Substitutions in a minibinder against bacterial phosphinothricin acetyltransferase

The target is a bacterial phosphinothricin acetyltransferase: MSIAEPSAPASAPASPSVRDAREEDMAAVTEIYAHHVLNGLATFEEVPPSLAEMSRRRAAILDLNLPYLVAEIEGRIVGYSYATSYRPRPAYRYTVENSIYIAPGQQRRGIGSALLDALIARCSSGPWRQMLAVIGDSGNAGSLAVHRRAGFQPVGTLSCVGFKFGRWVDTVLMQRPLGEGSATLPASPDRSGR

The starting minibinder is: GVGDFTPQEIQRIIKVVVFFAMNNPDVAQMSPEEVEREIVGANQRMAGFSEDRARRALFVFRDEEVRRQLGDALSRQGVPEANKQYVLSVLS

This is the structural model for those sequences.
Amino acid sequence: MSIAEPSAPASAPASPSVRDAREEDMAAVTEIYAHHVLNGLATFEEVPPSLAEMSRRRAAILDLNLPYLVAEIEGRIVGYSYATSYRPRPAYRYTVENSIYIAPGQQRRGIGSALLDALIARCSSGPWRQMLAVIGDSGNAGSLAVHRRAGFQPVGTLSCVGFKFGRWVDTVLMQRPLGEGSATLPASPDRSGR
Amino acid sequence: GVGDFTPQEIQRIIKVVVFFAMNNPDVAQMSPEEVEREIVGANQRMAGFSEDRARRALFVFRDEEVRRQLGDALSRQGVPEANKQYVLSVLS
């Protein structure tokens, strides 16, 4: 027995294009994140932030000259990514952490890889020397594979450090160098005397 | 009804309404039909419900305990009292 396919679009599925997020994208970004807050383990937040709060978070990232990117297919936002400082203490100033979120139903279309590759390229052109991934749930084979293909190496698993949906959740740490990595020291910031 | 949804799903439905209210400070100017339509759409997009389940999700708020939980959640997120009472009235 053959199952007839419904009429398909006339062309192959469009590839994602990645660009800097704009203010008008933030409604879509906020709904993508709310989906993951409500349904997934990629974030340990439990209450979806408002559009106003998400916009404030983006502004804080831009104030650090870090990238905040969206993936778009045929005019629709299908995912987003950004980098943050790994931790606030000054000695971490050359280390960033990536975050990637894919719109519901858009998995397995190369969107995660496109966003991650663009994020790595943007951060590699900056002063940062290491990028971390903190991946909720050790069973997230897709995120682990996307990061490994992008040159991340596993560092370890923090067992049972999250608690969501009534269960304990691991985080997996992965790391890759940016730019020259640890092979050279970063340039000192310019210090004008006065 | 409430019986159509797991406890986890009921919490998602509550959070979708709270999210809606936080993003619509002028909700009192929306008709009841507009409010219901937006919440149905948000449940489809954010909680992953089919259209039929998203429409049925509105009826969980006929349950007194679920209504109390929604009211508490709206207050915790700083939704103005007038907006909270309007949203509760639409979902009664």

All structures and binding outcomes described here are computed predictions, and none comes from an assay.

Does K15F make the starting design a weaker binder of the target?

Prediction: No, binding is expected to stay about the same. K15, in the binder's first helix, lies against target L38 and P48 and donates a hydrogen bond to the backbone of target E46. Phenylalanine gives up that bond but spreads across target L38, E46, V47 and P48, while binder Q77 comes to rest on V47. The added packing may offset the lost bond. The starting design remains the parent sequence, the one on which the next mutant is built and judged.

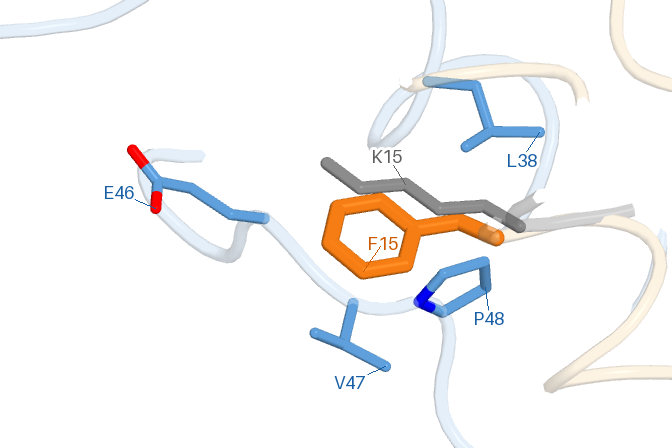
K15F beside target L38, E46, V47 and P48, with the old side chain in gray, the new one in orange and target residues in blue. Dashes in these pictures mark polar contacts in a single prediction; the text follows the consensus of the predictions, so the two can differ.

Does R45Q make the binder bind the target better?

Prediction: No, it is modelled to bind far worse. R45, in the binder's second helix, forms a salt bridge with target E31. Glutamine is shorter and neutral, and only grazes target H35 and P104. The size of the drop suggests that the charge pair is a major anchor, and R45 stays.

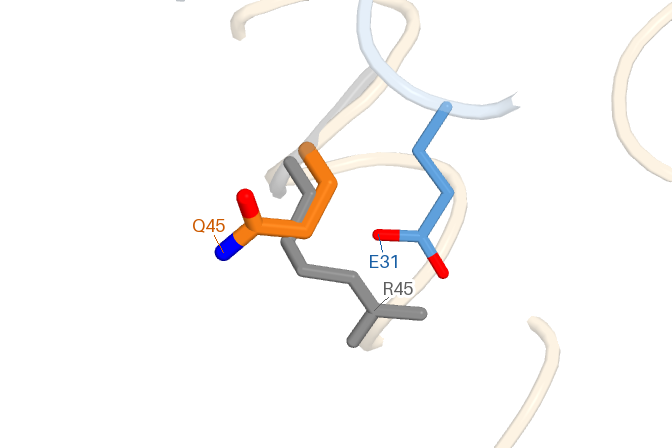
R45Q shown with target E31.

Does R45E compromise binding relative to the parent sequence?

Prediction: Yes, computed binding falls sharply. The salt bridge to target E31 disappears again, and the glutamate merely brushes target H35 and P104. Like charges may repel here, but neutral glutamine also fares very poorly, so losing the bridge could be explanation enough. The mutant is set aside.

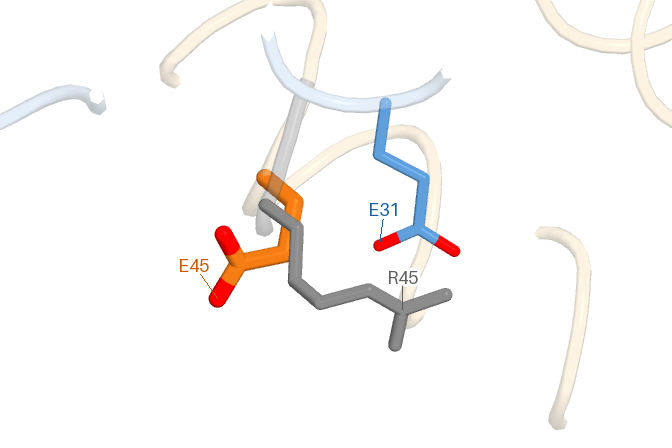
R45E shown with target E31.

Is M46L worth making in the binder?

Prediction: Probably, yes, since a gain in binding is predicted. M46, in the second helix, rests on target A34 and L38, and its backbone forms hydrogen bonds with target H35 and N39. Leucine keeps those bonds and shifts its packing to target E31 and A34, while binder Q77 picks up target V47. A branched, less flexible hydrophobic side chain may settle more readily against this target helix. M46L becomes part of the parent sequence.

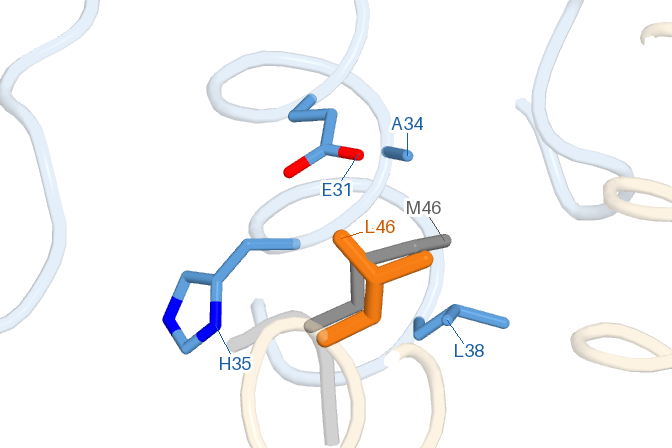
M46L beside target E31, A34, H35 and L38.

Is binding tighter or looser after R12D?

Prediction: Looser, as modelled. In the new parent sequence, R12 of the first helix has only glancing contact with target L38 and N39, and aspartate just reaches L38. Elsewhere, binder K15 gains packing with target P48, but binder Q8 leaves target F165, binder Q77 leaves target V47, and the binder's L46 backbone loses its bond to target H35. A negative charge here may unsettle the way the whole binder sits. R12 is retained.

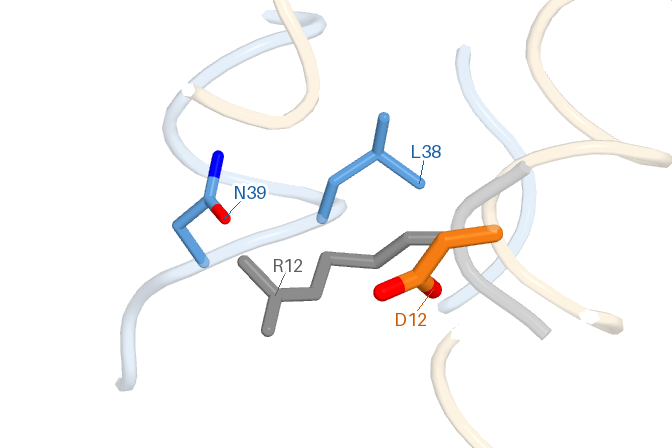
R12D beside target L38 and N39.

Does V2P+R53E weaken the binder's hold on the target?

Prediction: No, computed binding is essentially unchanged. Binder position 2 is in a loop and position 53 is in the third helix, and neither keeps a consistent contact with the target before or after substitution. That probably explains why even a proline and a charge reversal are tolerated. Neither is carried forward.

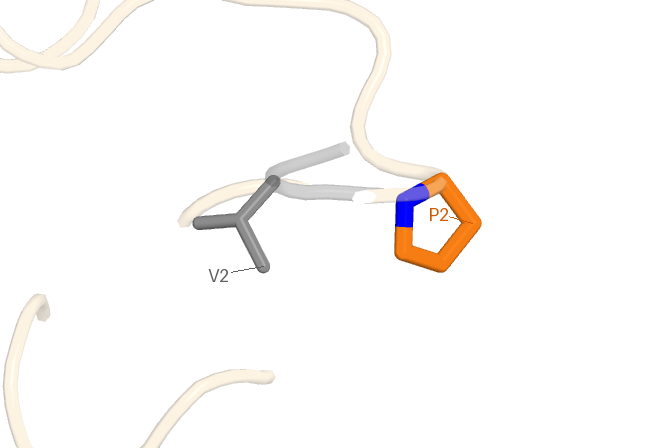
V2P, with the old binder laid onto the new pose and no target residue near enough to draw.

Does F19I+M22L improve binding to the target?

Prediction: No, binding is expected to be much worse. Both positions are in the binder's first helix. F19 nestles among target T30, A34, P48 and P49, spanning a helix and a loop, whereas M22 only skims target P48 and S50. The mutant cannot be placed reliably on the target, so its contacts are unknown. Loss of the aromatic ring is the likelier cause, although this pair does not separate the substitutions. Both are dropped.

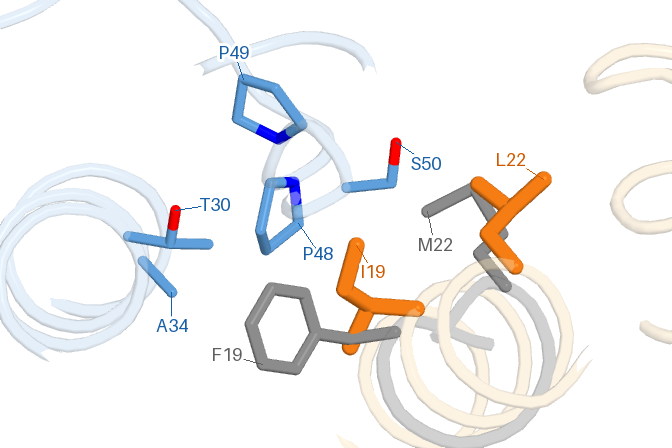
F19I+M22L with target T30, A34, P48, P49 and S50.

Does A47Q cost any binding compared with the parent sequence?

Prediction: No, it is predicted roughly to match it. A47, in the binder's second helix, lightly touches target N39, and glutamine makes similarly faint contact with target L38 and N39. Binder F19 adds packing against target E31, and binder L46 against target L38, without evident benefit. There seems to be room for a longer side chain, but this polar one finds little to hold. The parent sequence keeps A47.

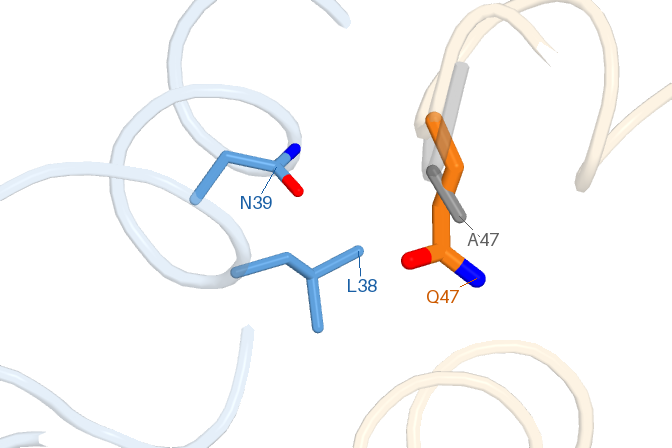
A47Q beside target L38 and N39.

Would F19W+N23D be worthwhile?

Prediction: Probably not, as binding is predicted to fall steeply. Tryptophan at binder position 19 keeps target P48 and forms a hydrogen bond to the backbone of target P49, but loses the packing that phenylalanine has with T30, A34 and P49. One helical turn along, binder N23 lies against target S50 and bonds to the backbone of target L51, and aspartate keeps only the bond. The larger ring may fit poorly, the new charge may be unwelcome, or both. Neither substitution is kept.

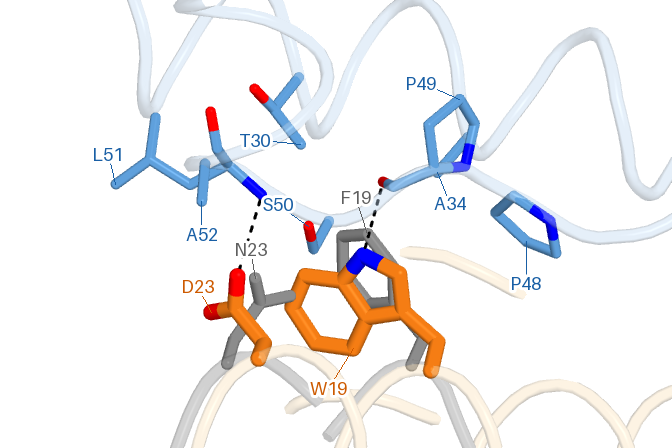
F19W+N23D with target T30, A34, P48, P49, S50, L51 and A52.

Does A47Y tighten or loosen binding?

Prediction: It is expected to loosen it. Tyrosine presses against target N39, which alanine scarcely reaches, and binder L46 gains target L38, but binder Q8 loses target F165. The bulky ring may nudge the binder enough to cost contact elsewhere, though the contacts do not settle the cause. The parent sequence is unchanged.

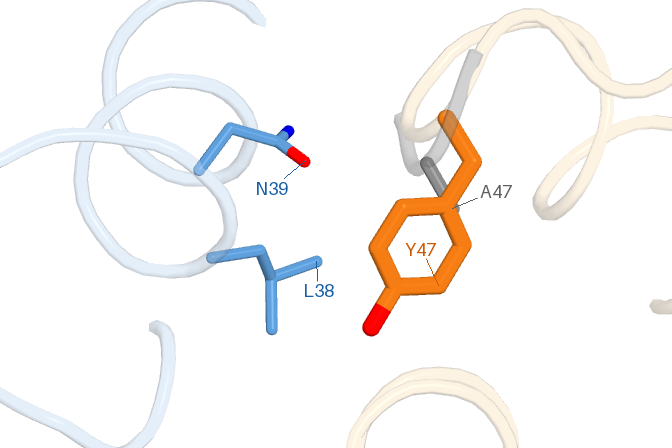
A47Y beside target L38 and N39.

Does L46K make this a weaker binder?

Prediction: Yes, far weaker by computation. Binder L46 sits against target E31 and A34, with its backbone bonded to target H35 and N39. With lysine, no dependable bound arrangement emerges. A positive charge might look attractive so near E31, but the site appears to need a nonpolar side chain, perhaps because a charged group would have to shed water to fit. L46 stays.

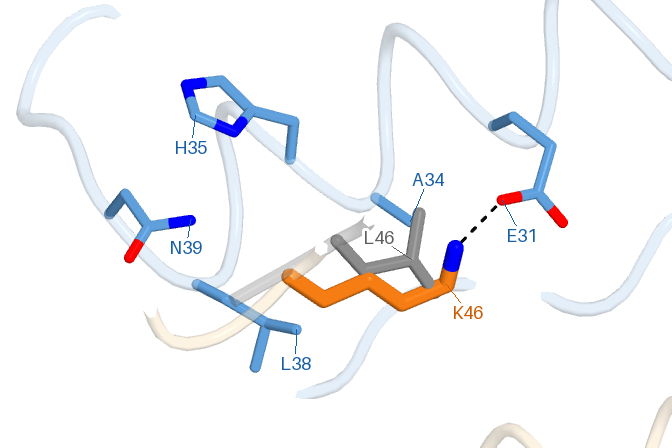
L46K with target E31, A34, H35, L38 and N39.

Does Q8R+R45T help the binder hold the target?

Prediction: No, modelled binding is far worse. Position 8, in the binder's first helix, leans on target F165 as either glutamine or arginine. Threonine at binder position 45 loses the salt bridge to target E31 and only brushes target H35. The earlier R45 mutants point to this loss as the probable cause, while the effect of Q8R alone remains unknown. The pair is discarded.

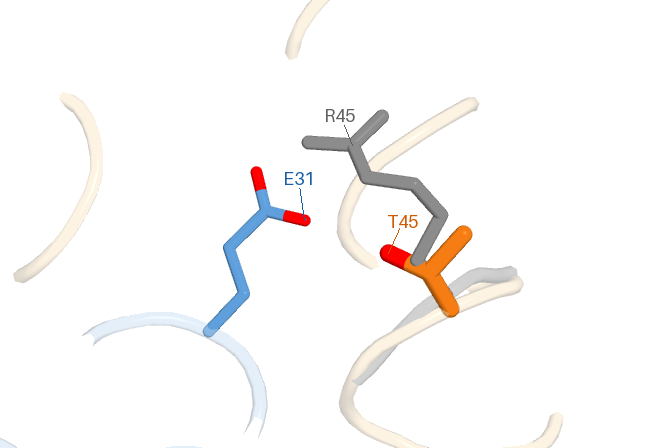
R45T shown with target E31.

Does F19V compromise binding relative to the parent sequence?

Prediction: Yes, a large loss is predicted. Valine retains target P48 but no longer engages T30, A34 or P49, and the binder's L46 backbone loses its hydrogen bond to target H35. This mutant isolates position 19, as the earlier pairs do not. A small branched side chain apparently cannot bridge the target's helix and loop as the phenyl ring does, so being hydrophobic is not enough. F19 is retained.

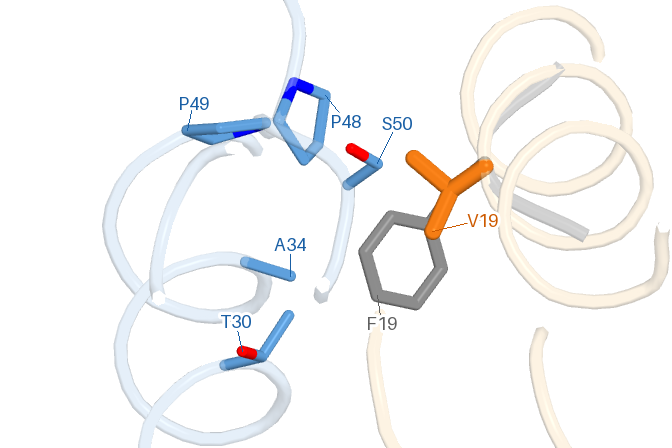
F19V with target T30, A34, P48, P49 and S50.

Is R12V worth adopting?

Prediction: Not for binding, where no real change is expected. Valine settles against target L38, replacing arginine's faint contacts with L38 and N39, and binder L46 also reaches target L38. Set beside R12D, this suggests that arginine is dispensable and that the earlier loss reflects something about aspartate, such as its charge next to a hydrophobic residue. The parent sequence keeps R12.

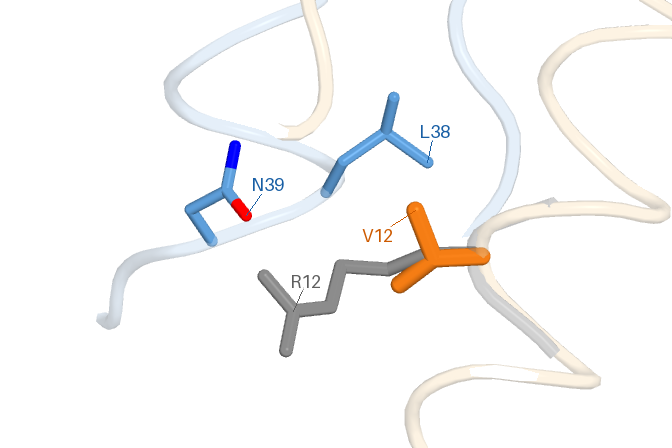
R12V beside target L38 and N39.

Is binding tighter or looser with N23R?

Prediction: Much looser, as computed. Arginine forms a salt bridge with target E31 but abandons asparagine's contact with target S50 and its hydrogen bond to the backbone of target L51. Binder F19 also loses target P49, and binder L46 loses both its packing with target A34 and its backbone bond to target H35. The new charge pair seems a poor exchange for the close fit that the short amide supports. N23 stays.

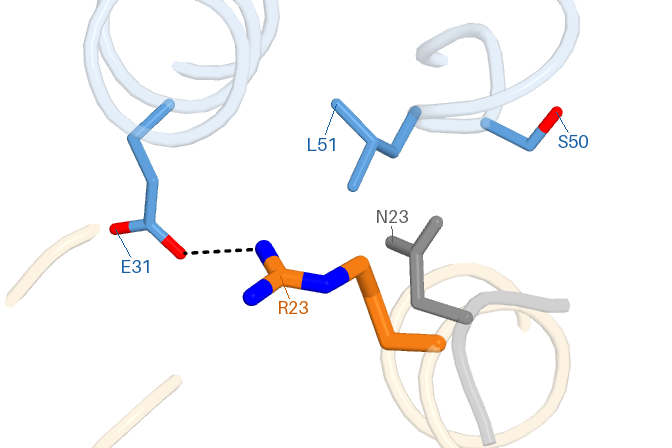
N23R with target E31, S50 and L51.

Does R45L weaken binding to the target?

Prediction: Yes, predicted binding is far weaker. Leucine still lies against target E31 but cannot pair with its charge, and the binder's L46 backbone lets go of target H35. Together with the other substitutions at position 45, this implies that touching E31 is no replacement for a salt bridge to it. The mutant is not kept.

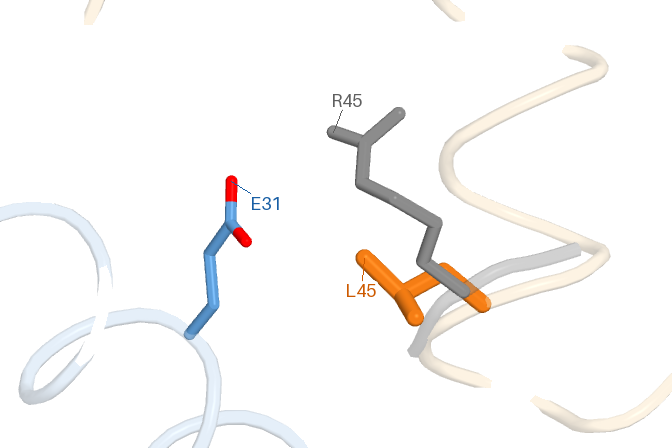
R45L shown with target E31.

Does F19N+L46D make the binder bind better?

Prediction: No, it is expected to bind far worse. In the parent sequence, F19 covers target T30, A34, P48 and P49, and L46 covers target E31 and A34. With a small amide and an acid in their places, the binder has no trustworthy position on the target. Stripping out this much nonpolar surface plausibly dismantles the center of the interface, though each substitution's share is unknown. Both are rejected.

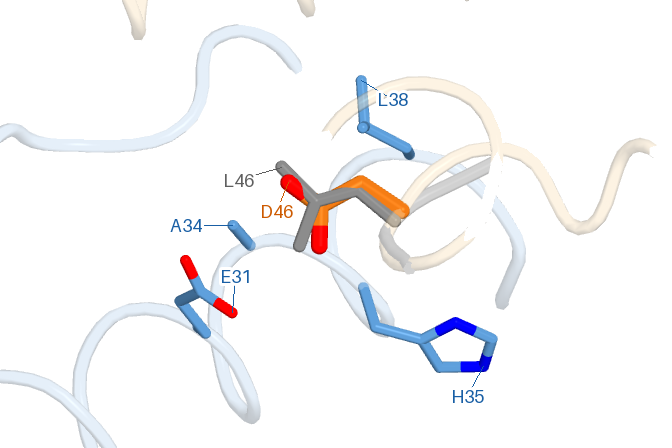
L46D, with the mutant laid onto the earlier design's pose, beside target E31, A34, H35 and L38.

Does A42L+A47L compromise binding relative to the parent sequence?

Prediction: No, it is a predicted improvement. Both positions lie in the binder's second helix. A42 has no lasting target contact, and leucine there just reaches target E31. At position 47, alanine's light touch on target N39 gives way to leucine packed against target L38, which binder L46 now contacts too. Fuller hydrophobic cover of L38 is a plausible reason, but neither substitution is examined alone, so the credit belongs to the pair. The L46 contact by itself is unlikely to suffice, since it also appears with A47Q, A47Y and R12V. Both substitutions are carried forward.

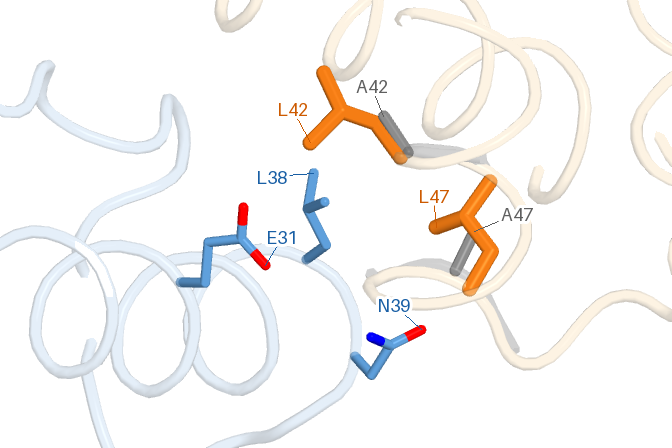
A42L+A47L with target E31, L38 and N39.

The best design in the series is A42L+M46L+A47L, which has a confidently modelled interface and is predicted to bind far better than the starting design.

Its sequence is: GVGDFTPQEIQRIIKVVVFFAMNNPDVAQMSPEEVEREIVGLNQRLLGFSEDRARRALFVFRDEEVRRQLGDALSRQGVPEANKQYVLSVLS

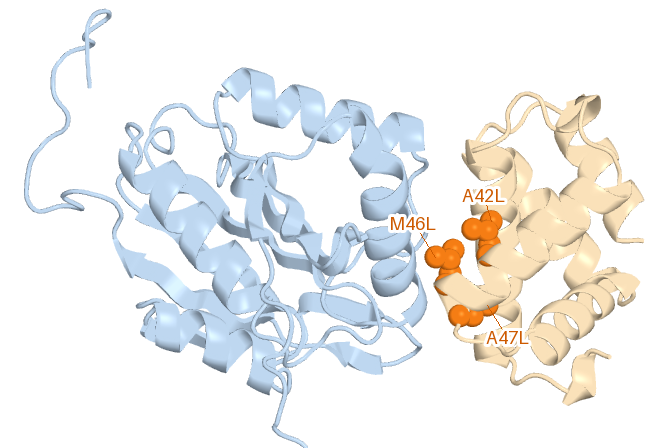
The whole final complex, with the target in pale blue, the binder in pale orange and the side chains that differ from the start as orange spheres.

Against this target, the predictions favor a hydrophobic center flanked by well-placed polar contacts. In the binder's first helix, they favor phenylalanine at position 19, reaching from target T30 and A34 to P48 and P49, and asparagine at 23, meeting target S50 and the L51 backbone. In the second helix, they favor arginine at 45 for the salt bridge to target E31, and leucine at 46, with its side chain on target E31, A34 and L38 and its backbone bonded to target H35 and N39. Leucines at binder positions 42 and 47 are favored as a pair, with the latter resting on target L38.

Other contacts appear more forgiving. In the best design, binder R12 and K15 bond to the backbones of target L38 and E46, respectively, and binder Q77 rests on target V47, yet valine at 12 or phenylalanine at 15 leaves predicted binding about level in earlier parent sequences. The predictions argue against shrinking binder F19, removing the positive charge at 45, placing a charge at 46, or using arginine at 23, and less strongly against aspartate at 12 or tyrosine at 47. They favor added nonpolar contact along the target helix when it leaves the binder's anchors at 19, 23, 45 and 46 in place.